Q: The target is an archaeal CBS domain-containing protein: MDLKPHNLQQFGQIKVGEIMIQDPLYITPNEKISTTELLMLRKNIGGLPVVSSRDEKQLLGIITQRDIRLAKFAMSIESQTLVRDLMTSEPYVAKKTDTLKNILKKMFRFNIERLPVVNEQNQLVGLVLERNILDKLAEFLINE

The starting binder is: MKLLAVIESEYPRVKTFIFRDDQGNLYQVVVTIKPLGEDEVLKRFLWIKIRRDGKLVGKFDGSERISREEAERKVRGLDEFLRREDR

Structure prediction before any mutation:
């Protein structure tokens, strides 16, 4: 299949808000790593945005199964180890109004698999995975 | 993940892994194994996450007293994990 420049441009102009996971699961910094790992396994989730509270949802970080596995090889995880201890603070983020062109450049260039989506008040509103973009591309190609 | 470097020394036993994670950060993980007796070691670790703009976005430091065999098993596990995830 040949992609014409116009078609590729249209795909690149699609907004993050159109493809993001709405209302993603999240966690808070005070949660135990053991509870967090169990949640990730039960829900088949590789990474979770970390927010200040369920009421305010200020984005603070991101924690992944890889972070937890890496920590377990490096040390014995204590029962008191918290999300705040292992999370990545100040992760890269996206806005609903970002285009797929913009986030693909960032995700590919910086090797990012997932981006929390925040509003102007830094509150969590969504999550974009590489898979979401691939699903949209497949949809776009089929409907052409 | 992309494994960038593995640096080892045998005296003292130190292994350093440098890689880029799936959030765009540079990770440095340093593992040190120091003998404490016949079969026991002090295993120390330090990991640092650095964002592309140089900002420190995570740091964890710790130690544990464990058997030499378990310490070596954990180091091998970490190495295997990072190499399997390398792309």
């Amino acid at each position: 299949m040949d992609l014409k420049p116009h078609n590729l441009q249209q795909f690149g102009q699609i907004k993050v808000g159109e493809i993001m996971i709405q209302d993603p699961l999240y966690i808070t910094p005070n949660e135990k790593i053991s509870t967090t790992e169990l949640l990730m396994l039960r829900k088949n989730i590789g990474g979770l945005p970390v927010v200040s509270s369920r009421d305010e949802k200020q984005l603070l970080g991101i924690i992944t199964q890889r972070d937890i596995r890496l920590a377990k090889f490096a040390m014995s995880i204590e029962s008191q180890t918290l999300v705040r201890d292992l999370m990545t603070s100040e992760p890269y983020v996206a806005k609903k109004t970002d285009t797929l062109k913009n986030i693909l450049k960032k995700m590919f260039r910086f090797n990012i698999e997932r981006l929390p989506v925040v509003n102007e008040q830094n509150q969590l509103v969504g999550l974009v995975l590489e898979r979401n973009i691939l699903d949209k591309l497949a949809e776009f190609l089929i409907n052409e | 993940m992309k494994l960038l470097a593995v640096i080892e020394s045998e005296y003292p036993r130190v292994k350093t892994f440098i890689f880029r994670d799936d959030q765009g950060n540079l990770y440095q993980v340093v593992v040190t194994i120091k003998p404490l007796g016949e079969d026991e070691v002090l295993k120390r670790f330090l990991w640092i996450k650095i964002r592309r703009d140089g900002k420190l976005v995570g740091k964890f430091d710790g130690s544990e007293r464990i058997s030499r065999e378990e310490a070596e098993r954990k180091v091998r596990g970490l190495d295997e994990f990072l190499r399997r995830e390398d792309r």

A: Every structure and binding effect discussed here is computed, not measured.

Q: The first candidate has alanine in place of Lys43, methionine in place of Glu64 and tyrosine in place of Glu85. On the target, the lysine hydrogen-bonds to Ala74, the first glutamate touches Met75 and Ser76, and the second pairs with Arg66. Predicted gain, loss, or wash?

A: Loss, so the start remains the reference, the design to beat. The methionine rests on target Ala74, but the old hydrogen bonds and salt bridge disappear, which probably explains it.

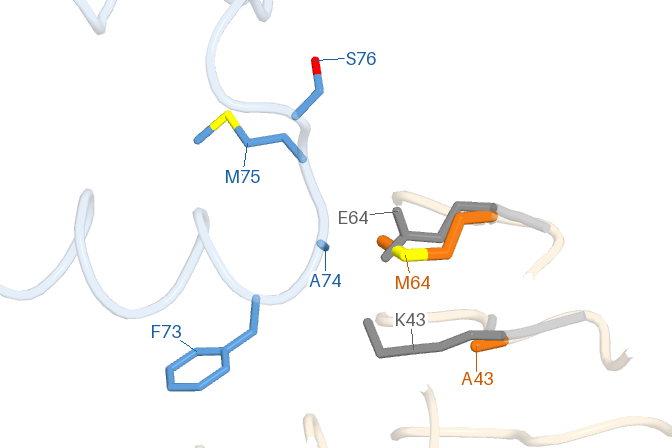
Methionine in place of Glu64 and alanine in place of Lys43, with old side chains gray, new ones orange and target Phe73 to Ser76 blue. Only one of the repeated predictions is pictured each time, with dashes for its possible hydrogen bonds; the text follows the consensus of the predictions, so the two can differ.

Q: Next come leucines in place of Phe19 and Phe45, and proline in place of Arg51. The phenylalanines cover target Leu70, Ala74 and Met75; the arginine engages target Glu90 and Tyr92. A better or worse predicted binder?

A: Far worse, with no reliable placement on the target. Lost aromatic surface or a loop constrained by proline could be responsible.

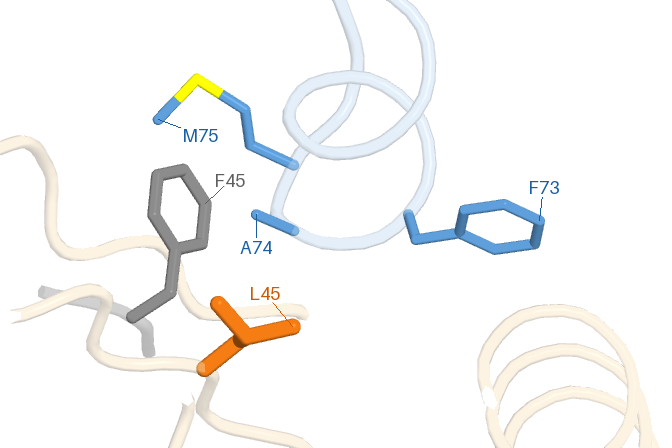
Leucine in place of Phe45, beside target Phe73, Ala74 and Met75.

Q: Any predicted binding penalty from leucine in place of Ile66, a strand residue without lasting target contact?

A: None; it's a bonus, and this becomes the reference. Leucine stays off the target too. Binder Arg52 gains a hydrogen bond to target Arg109's backbone, but the contacts offer no direct explanation.

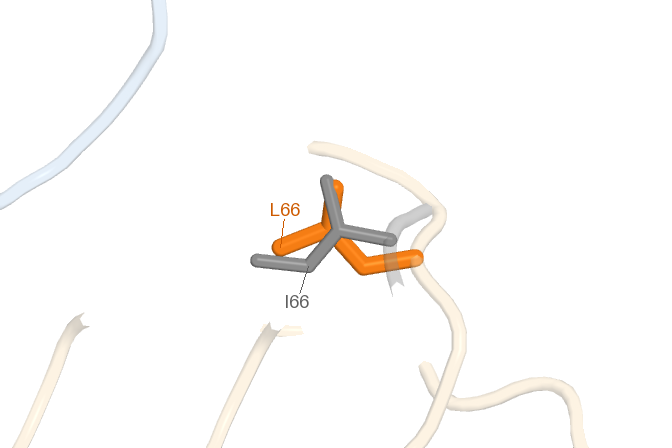
Leucine in place of Ile66, with no target residue nearby.

Q: Now lysine in place of Arg51 and histidine in place of Phe60. The arginine meets target Glu90 and Tyr92, the phenylalanine target Met75 and Leu86. Computed gain, loss, or wash?

A: A large loss. Lysine preserves the arginine's contacts, while histidine keeps only Met75. A polar ring may suit that greasy patch poorly, though neither change is isolated.

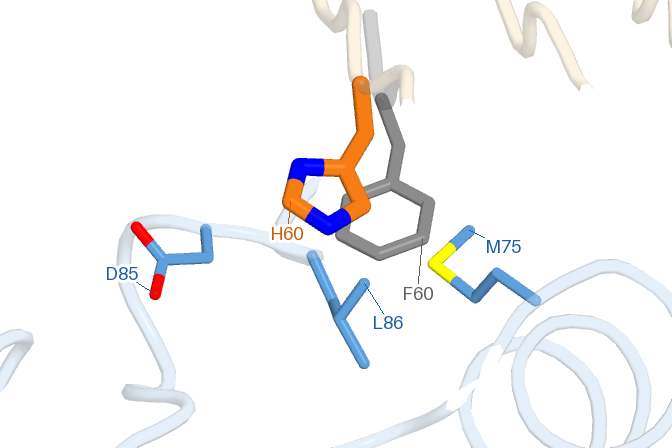
Histidine in place of Phe60, near target Met75, Asp85 and Leu86.

Q: Take arginine in place of Ala5, glutamate in place of Lys34 and valine in place of Gly62. Of these strand residues, only the glycine grazes the target, at Met75. Is predicted binding better or worse?

A: Better, and all three carry forward. Valine nestles against target Ala74 and Met75, and binder Gln23 gains hydrogen bonds to target Arg114. Valine favors strands and plausibly fills a gap, but the other changes may contribute.

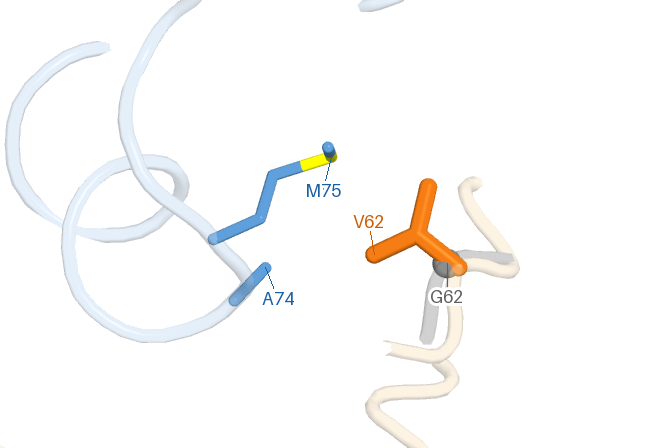
Valine in place of Gly62, beside target Ala74 and Met75.

Q: Any expected penalty from proline in place of Val31 and methionine in place of Lys43? The valine lacks steady target contact; the lysine hydrogen-bonds to the backbone of target Phe73 and Ala74.

A: Yes, a large one, and no dependable binding arrangement emerges. Proline lacks the backbone hydrogen that pairs strands, so it may disrupt the binder's sheet.

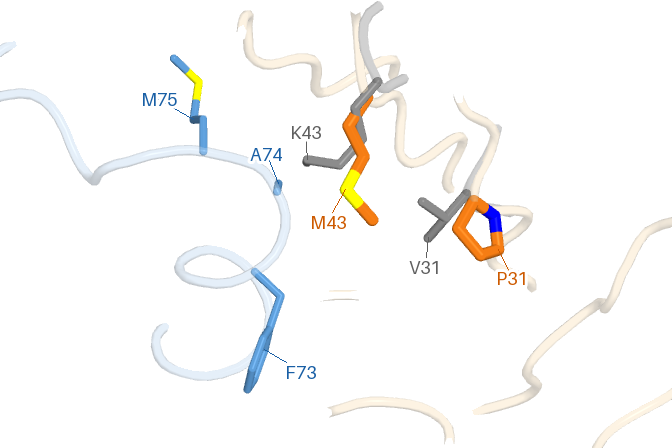
Methionine in place of Lys43 and proline in place of Val31, overlaid on the reference's pose near target Phe73 to Met75.

Q: Methionine in place of Lys43 returns, with serine in place of Tyr27, which hydrogen-bonds to target Asp67 and touches target Leu70. Modelled gain, loss, or wash?

A: Gain, giving a new reference. Serine makes no lasting contact and methionine just brushes target Phe73. However, binder Phe45 picks up target Leu70, and binder Phe60 adds target Met75 and Thr81, so the rings may seat better. This also points to proline as the previous candidate's problem.

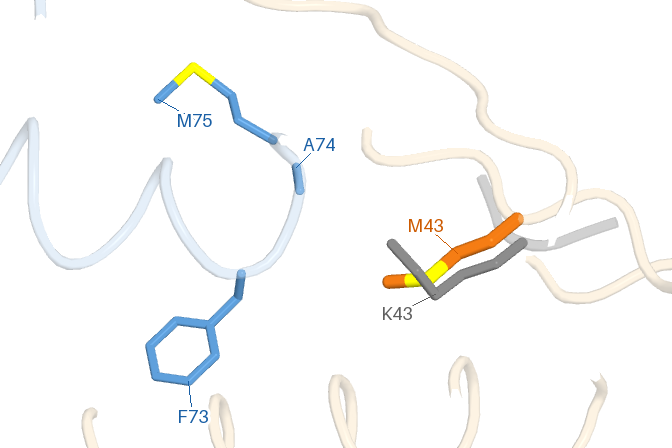
Methionine in place of Lys43, near target Phe73, Ala74 and Met75.

Q: Consider tyrosines in place of Arg52 and Val57, and leucine in place of Gly77. The arginine meets target Tyr92 and Phe110, the valine target Thr88 and Ser89, and the helical glycine skims target Phe73. Better or worse in prediction?

A: Neither, so the reference stays. Binder Tyr52 disengages, Tyr57 shifts its packing to target Glu90, and Leu77 leans on target Phe73. Gains and losses may cancel.

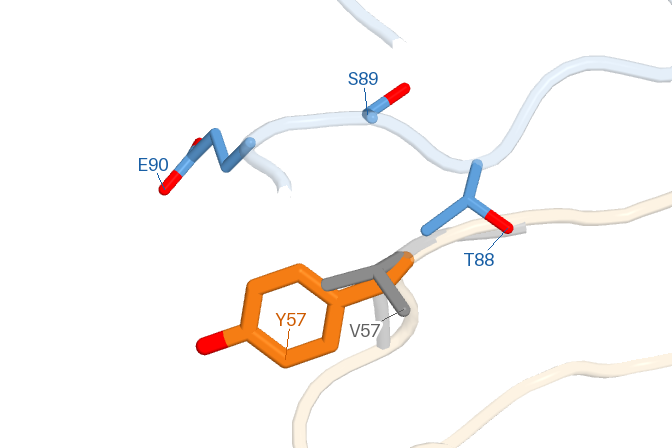
Tyrosine in place of Val57, beside target Thr88, Ser89 and Glu90.

Q: Any computed penalty from valine in place of Met43 and tyrosine in place of Phe60? The methionine grazes target Phe73; the phenylalanine lies among target Ala71, Met75, Thr81, Asp85 and Leu86.

A: Yes, a penalty. Valine hardly reaches target Met75, and tyrosine retains only Asp85 and Leu86. Its hydroxyl may fit this largely nonpolar patch badly.

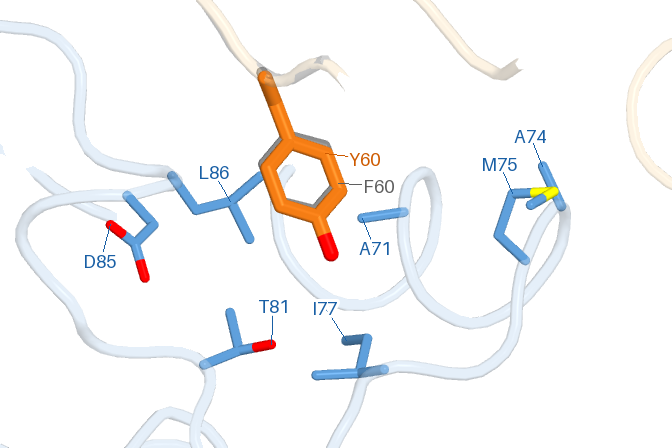
Tyrosine in place of Phe60, with target Ala71, Met75, Thr81, Asp85 and Leu86.

Q: Now two loop changes: methionine in place of Asp22, which forms salt bridges with target Arg66 and Arg114, and histidine in place of Arg52, which meets target Tyr92 and Phe110. Predicted gain, loss, or wash?

A: Wash. Histidine keeps only Phe110. Methionine touches target Asn111 and preserves a backbone bond with target Glu113. Removing a negative charge beside that glutamate may offset the lost salt bridges.

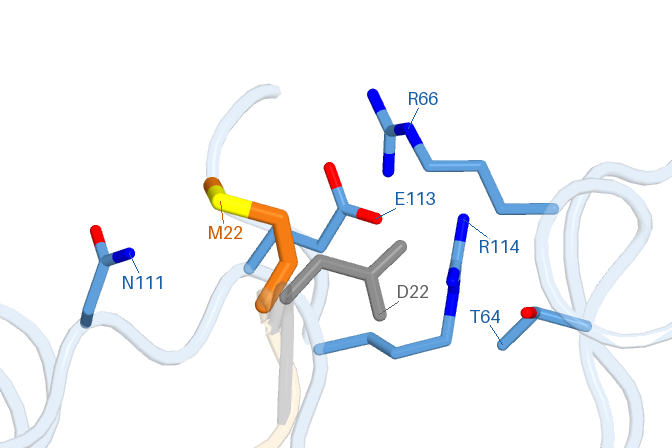
Methionine in place of Asp22, near target Arg66, Asn111, Glu113 and Arg114.

Q: What about leucine in place of Phe45, with methionines in place of Val57 and Phe60? The originals cover target Leu70 and Ala74, Thr88 and Ser89, and the patch around Met75, respectively. A better or worse modelled binder?

A: Far worse. Leu45 loses target Leu70, Met57 moves onto target Glu90, and Met60 keeps only target Met75 and Leu86. Binder Arg51 and Arg52 also lose hydrogen bonds, suggesting a generally looser fit.

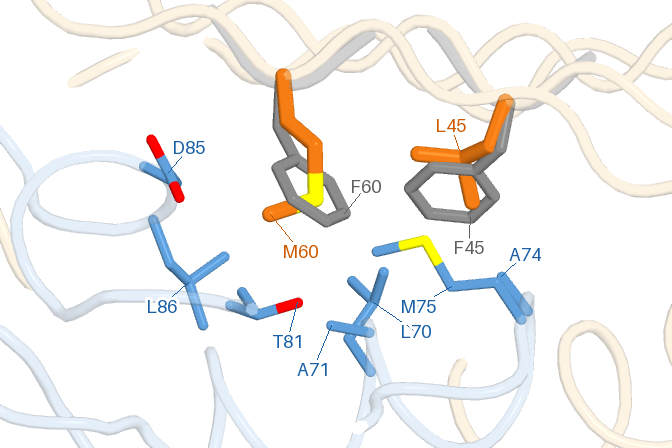
Methionine in place of Phe60 and leucine in place of Phe45, near target Leu70, Ala74, Met75 and Leu86.

Q: Any predicted penalty from proline in place of Gly24, lysine in place of Phe45 and arginine in place of Lys74? The glycine skims the target around Phe110 and the old lysine around Phe73, while the phenylalanine covers target Leu70 and Ala74.

A: Yes, a heavy one. Pro24 meets target Tyr92, Phe110 and Ile112, Lys45 bonds to target Ala74's backbone, and Arg74 to target Ser76. Losing the ring, plus backbone bonds from binder Asp22 and Arg52, may outweigh these additions.

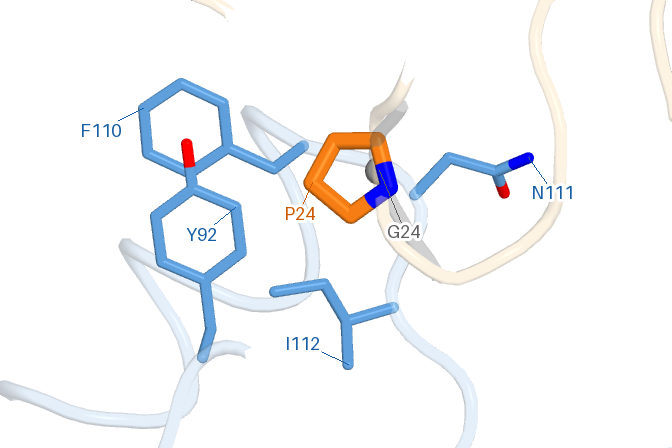
Proline in place of Gly24, beside target Tyr92, Phe110, Asn111 and Ile112.

Q: Next are serine in place of Arg20, tyrosine in place of Trp47 and leucine in place of Phe60. The arginine grazes target Asn111, the tryptophan covers target Asp67, Leu70 and Leu86, and the phenylalanine the target's Met75 patch. Computed gain, loss, or wash?

A: Wash. Leucine holds only Met75, but tyrosine keeps the tryptophan's partners and hydrogen-bonds to Asp67, while serine bonds to Asn111. These bonds may compensate for the reduced packing.

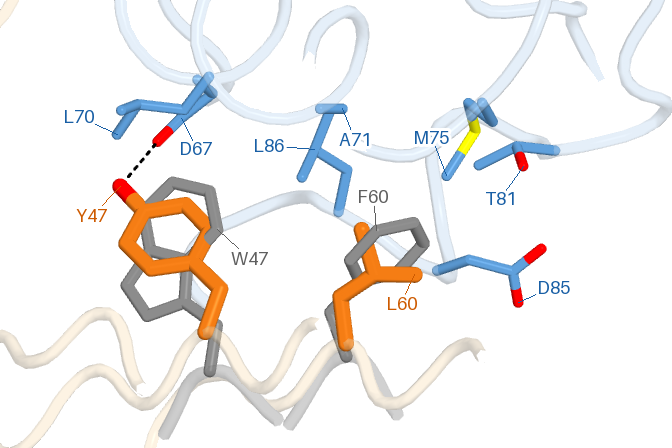
Leucine in place of Phe60 and tyrosine in place of Trp47, near target Asp67, Leu70, Met75 and Leu86.

Q: Take glutamine in place of Asp22, methionine in place of Val29 and valine in place of Leu78. The aspartate pairs with target Arg66 and Arg114, Val29 brushes target Leu70, and Leu78 covers target Leu70 and Phe73. Is expected binding better or worse?

A: Worse. Methionine reaches target Leu70, but binder Val78 and Phe45 lose it. Glutamine hydrogen-bonds to target Arg66 without forming salt bridges. Both altered packing and lost charge could matter.

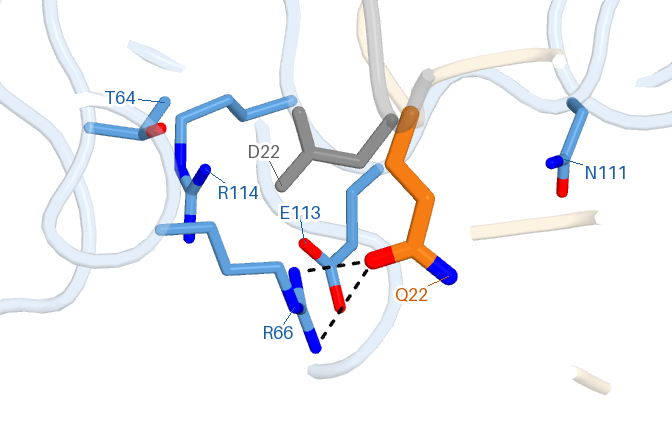
Glutamine in place of Asp22, near target Arg66, Glu113 and Arg114.

Q: Any modelled penalty from just phenylalanine in place of Val57, which sits against target Thr88 and pairs backbones with target Ser89?

A: Yes, a large one. The backbone pairing survives, but the ring lies on target Glu90, where binder Lys55 loses its packing. Binder Arg52 also loses its bond to target Tyr92. The ring probably cannot occupy valine's niche; accompanying changes may have masked a similar cost for tyrosine earlier.

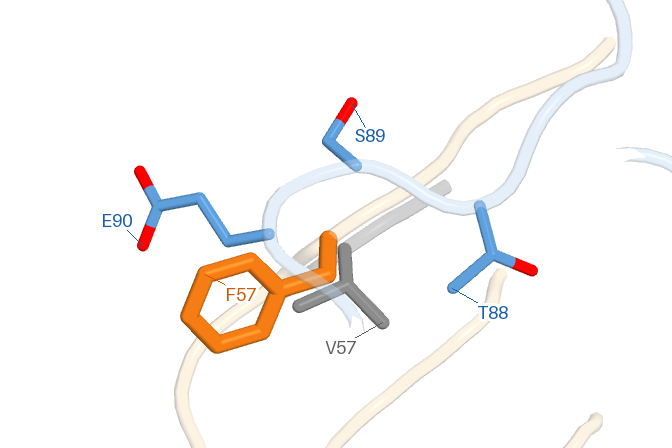
Phenylalanine in place of Val57, beside target Thr88, Ser89 and Glu90.

Q: Quick check on alanine in place of Lys55, a loop residue salt-bridged to target Glu90: predicted gain, loss, or wash?

A: Wash. The contact vanishes, so the bridge seems to add little, as is common for charge pairs exposed to water.

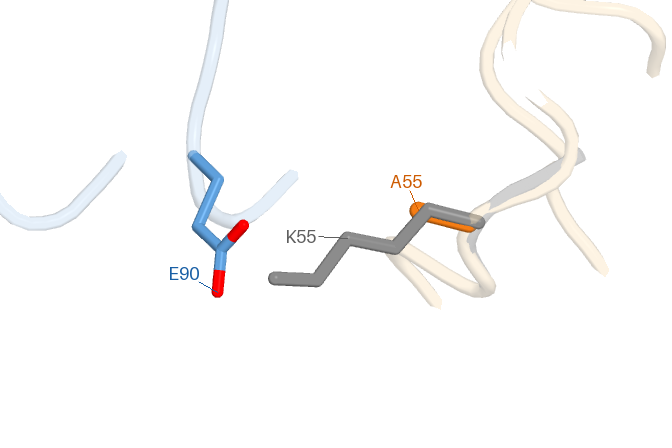
Alanine in place of Lys55, near target Glu90.

Q: Then tyrosine in place of Arg52, which meets target Tyr92 and Phe110, and histidine in place of Glu64, which now only skims target Ala74 and Ser76. A better or worse predicted binder?

A: Neither; it stays comparable. Histidine bonds to Ala74's backbone, and tyrosine preserves the arginine's contacts, which apparently need no positive charge.

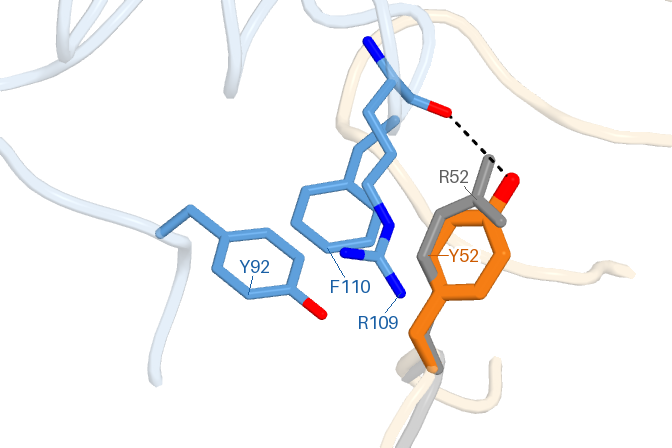
Tyrosine in place of Arg52, beside target Tyr92, Arg109 and Phe110.

Q: Any computed penalty from histidine in place of Trp47 and tyrosine in place of Arg51? The tryptophan covers target Asp67, Leu70 and Leu86; the arginine engages target Glu90 and Tyr92.

A: Yes, a severe one. Histidine scarcely reaches Leu70, tyrosine moves to target Thr88 and Ser89, and binder Asp22 parts from target Glu113. The smaller ring and the altered loop may together shift the interface.

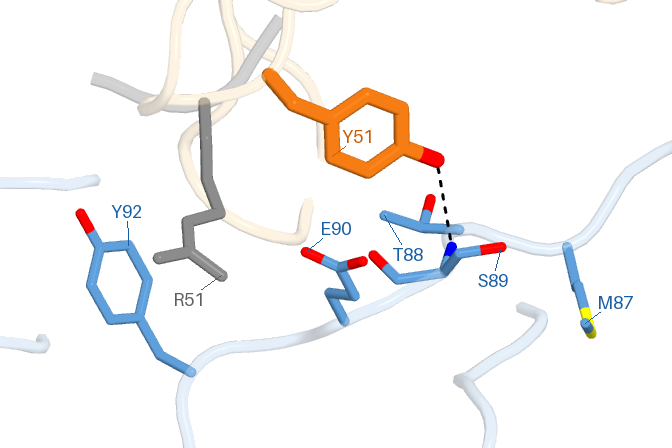
Tyrosine in place of Arg51, near target Thr88, Ser89, Glu90 and Tyr92.

Q: Which design comes out best overall?

A: The seventh candidate, predicted to bind far better than the start. It carries Arg5, Ser27, Glu34, Met43, Val62 and Leu66: MKLLRVIESEYPRVKTFIFRDDQGNLSQVVVTIEPLGEDEVLMRFLWIKIRRDGKLVGKFDVSERLSREEAERKVRGLDEFLRREDR

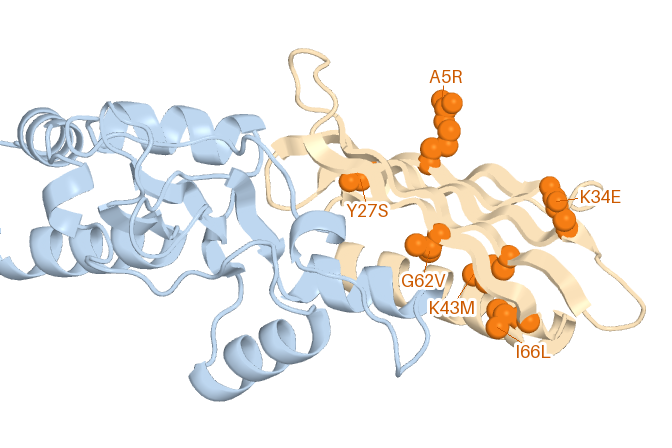
The final complex, with the target pale blue, the binder pale orange and side chains that differ from the start as orange spheres.

Q: What does this target want from a binder?

A: The predictions favor a hydrophobic face over target Leu70, Phe73, Ala74, Met75 and Leu86, supplied by the binder's strand aromatics Phe45, Trp47 and Phe60 and its helical Leu78 and Phe81. Alongside, they favor compact Val57 against target Thr88 and Ser89, the clearest side-chain preference at the interface. The best design also keeps polar links from binder Lys49 to target Asp67, Arg51 to target Glu90's backbone, and Asp22 to target Arg66, Glu113 and Arg114.

Binder positions 52 and 55 look tolerant, and Tyr47 with Leu60 is accepted alongside Ser20. The predictions disfavor phenylalanine at 57 and, on evidence from combined changes only, proline within strands, polar rings at 60, histidine at 47, and replacing Phe45 or Arg51.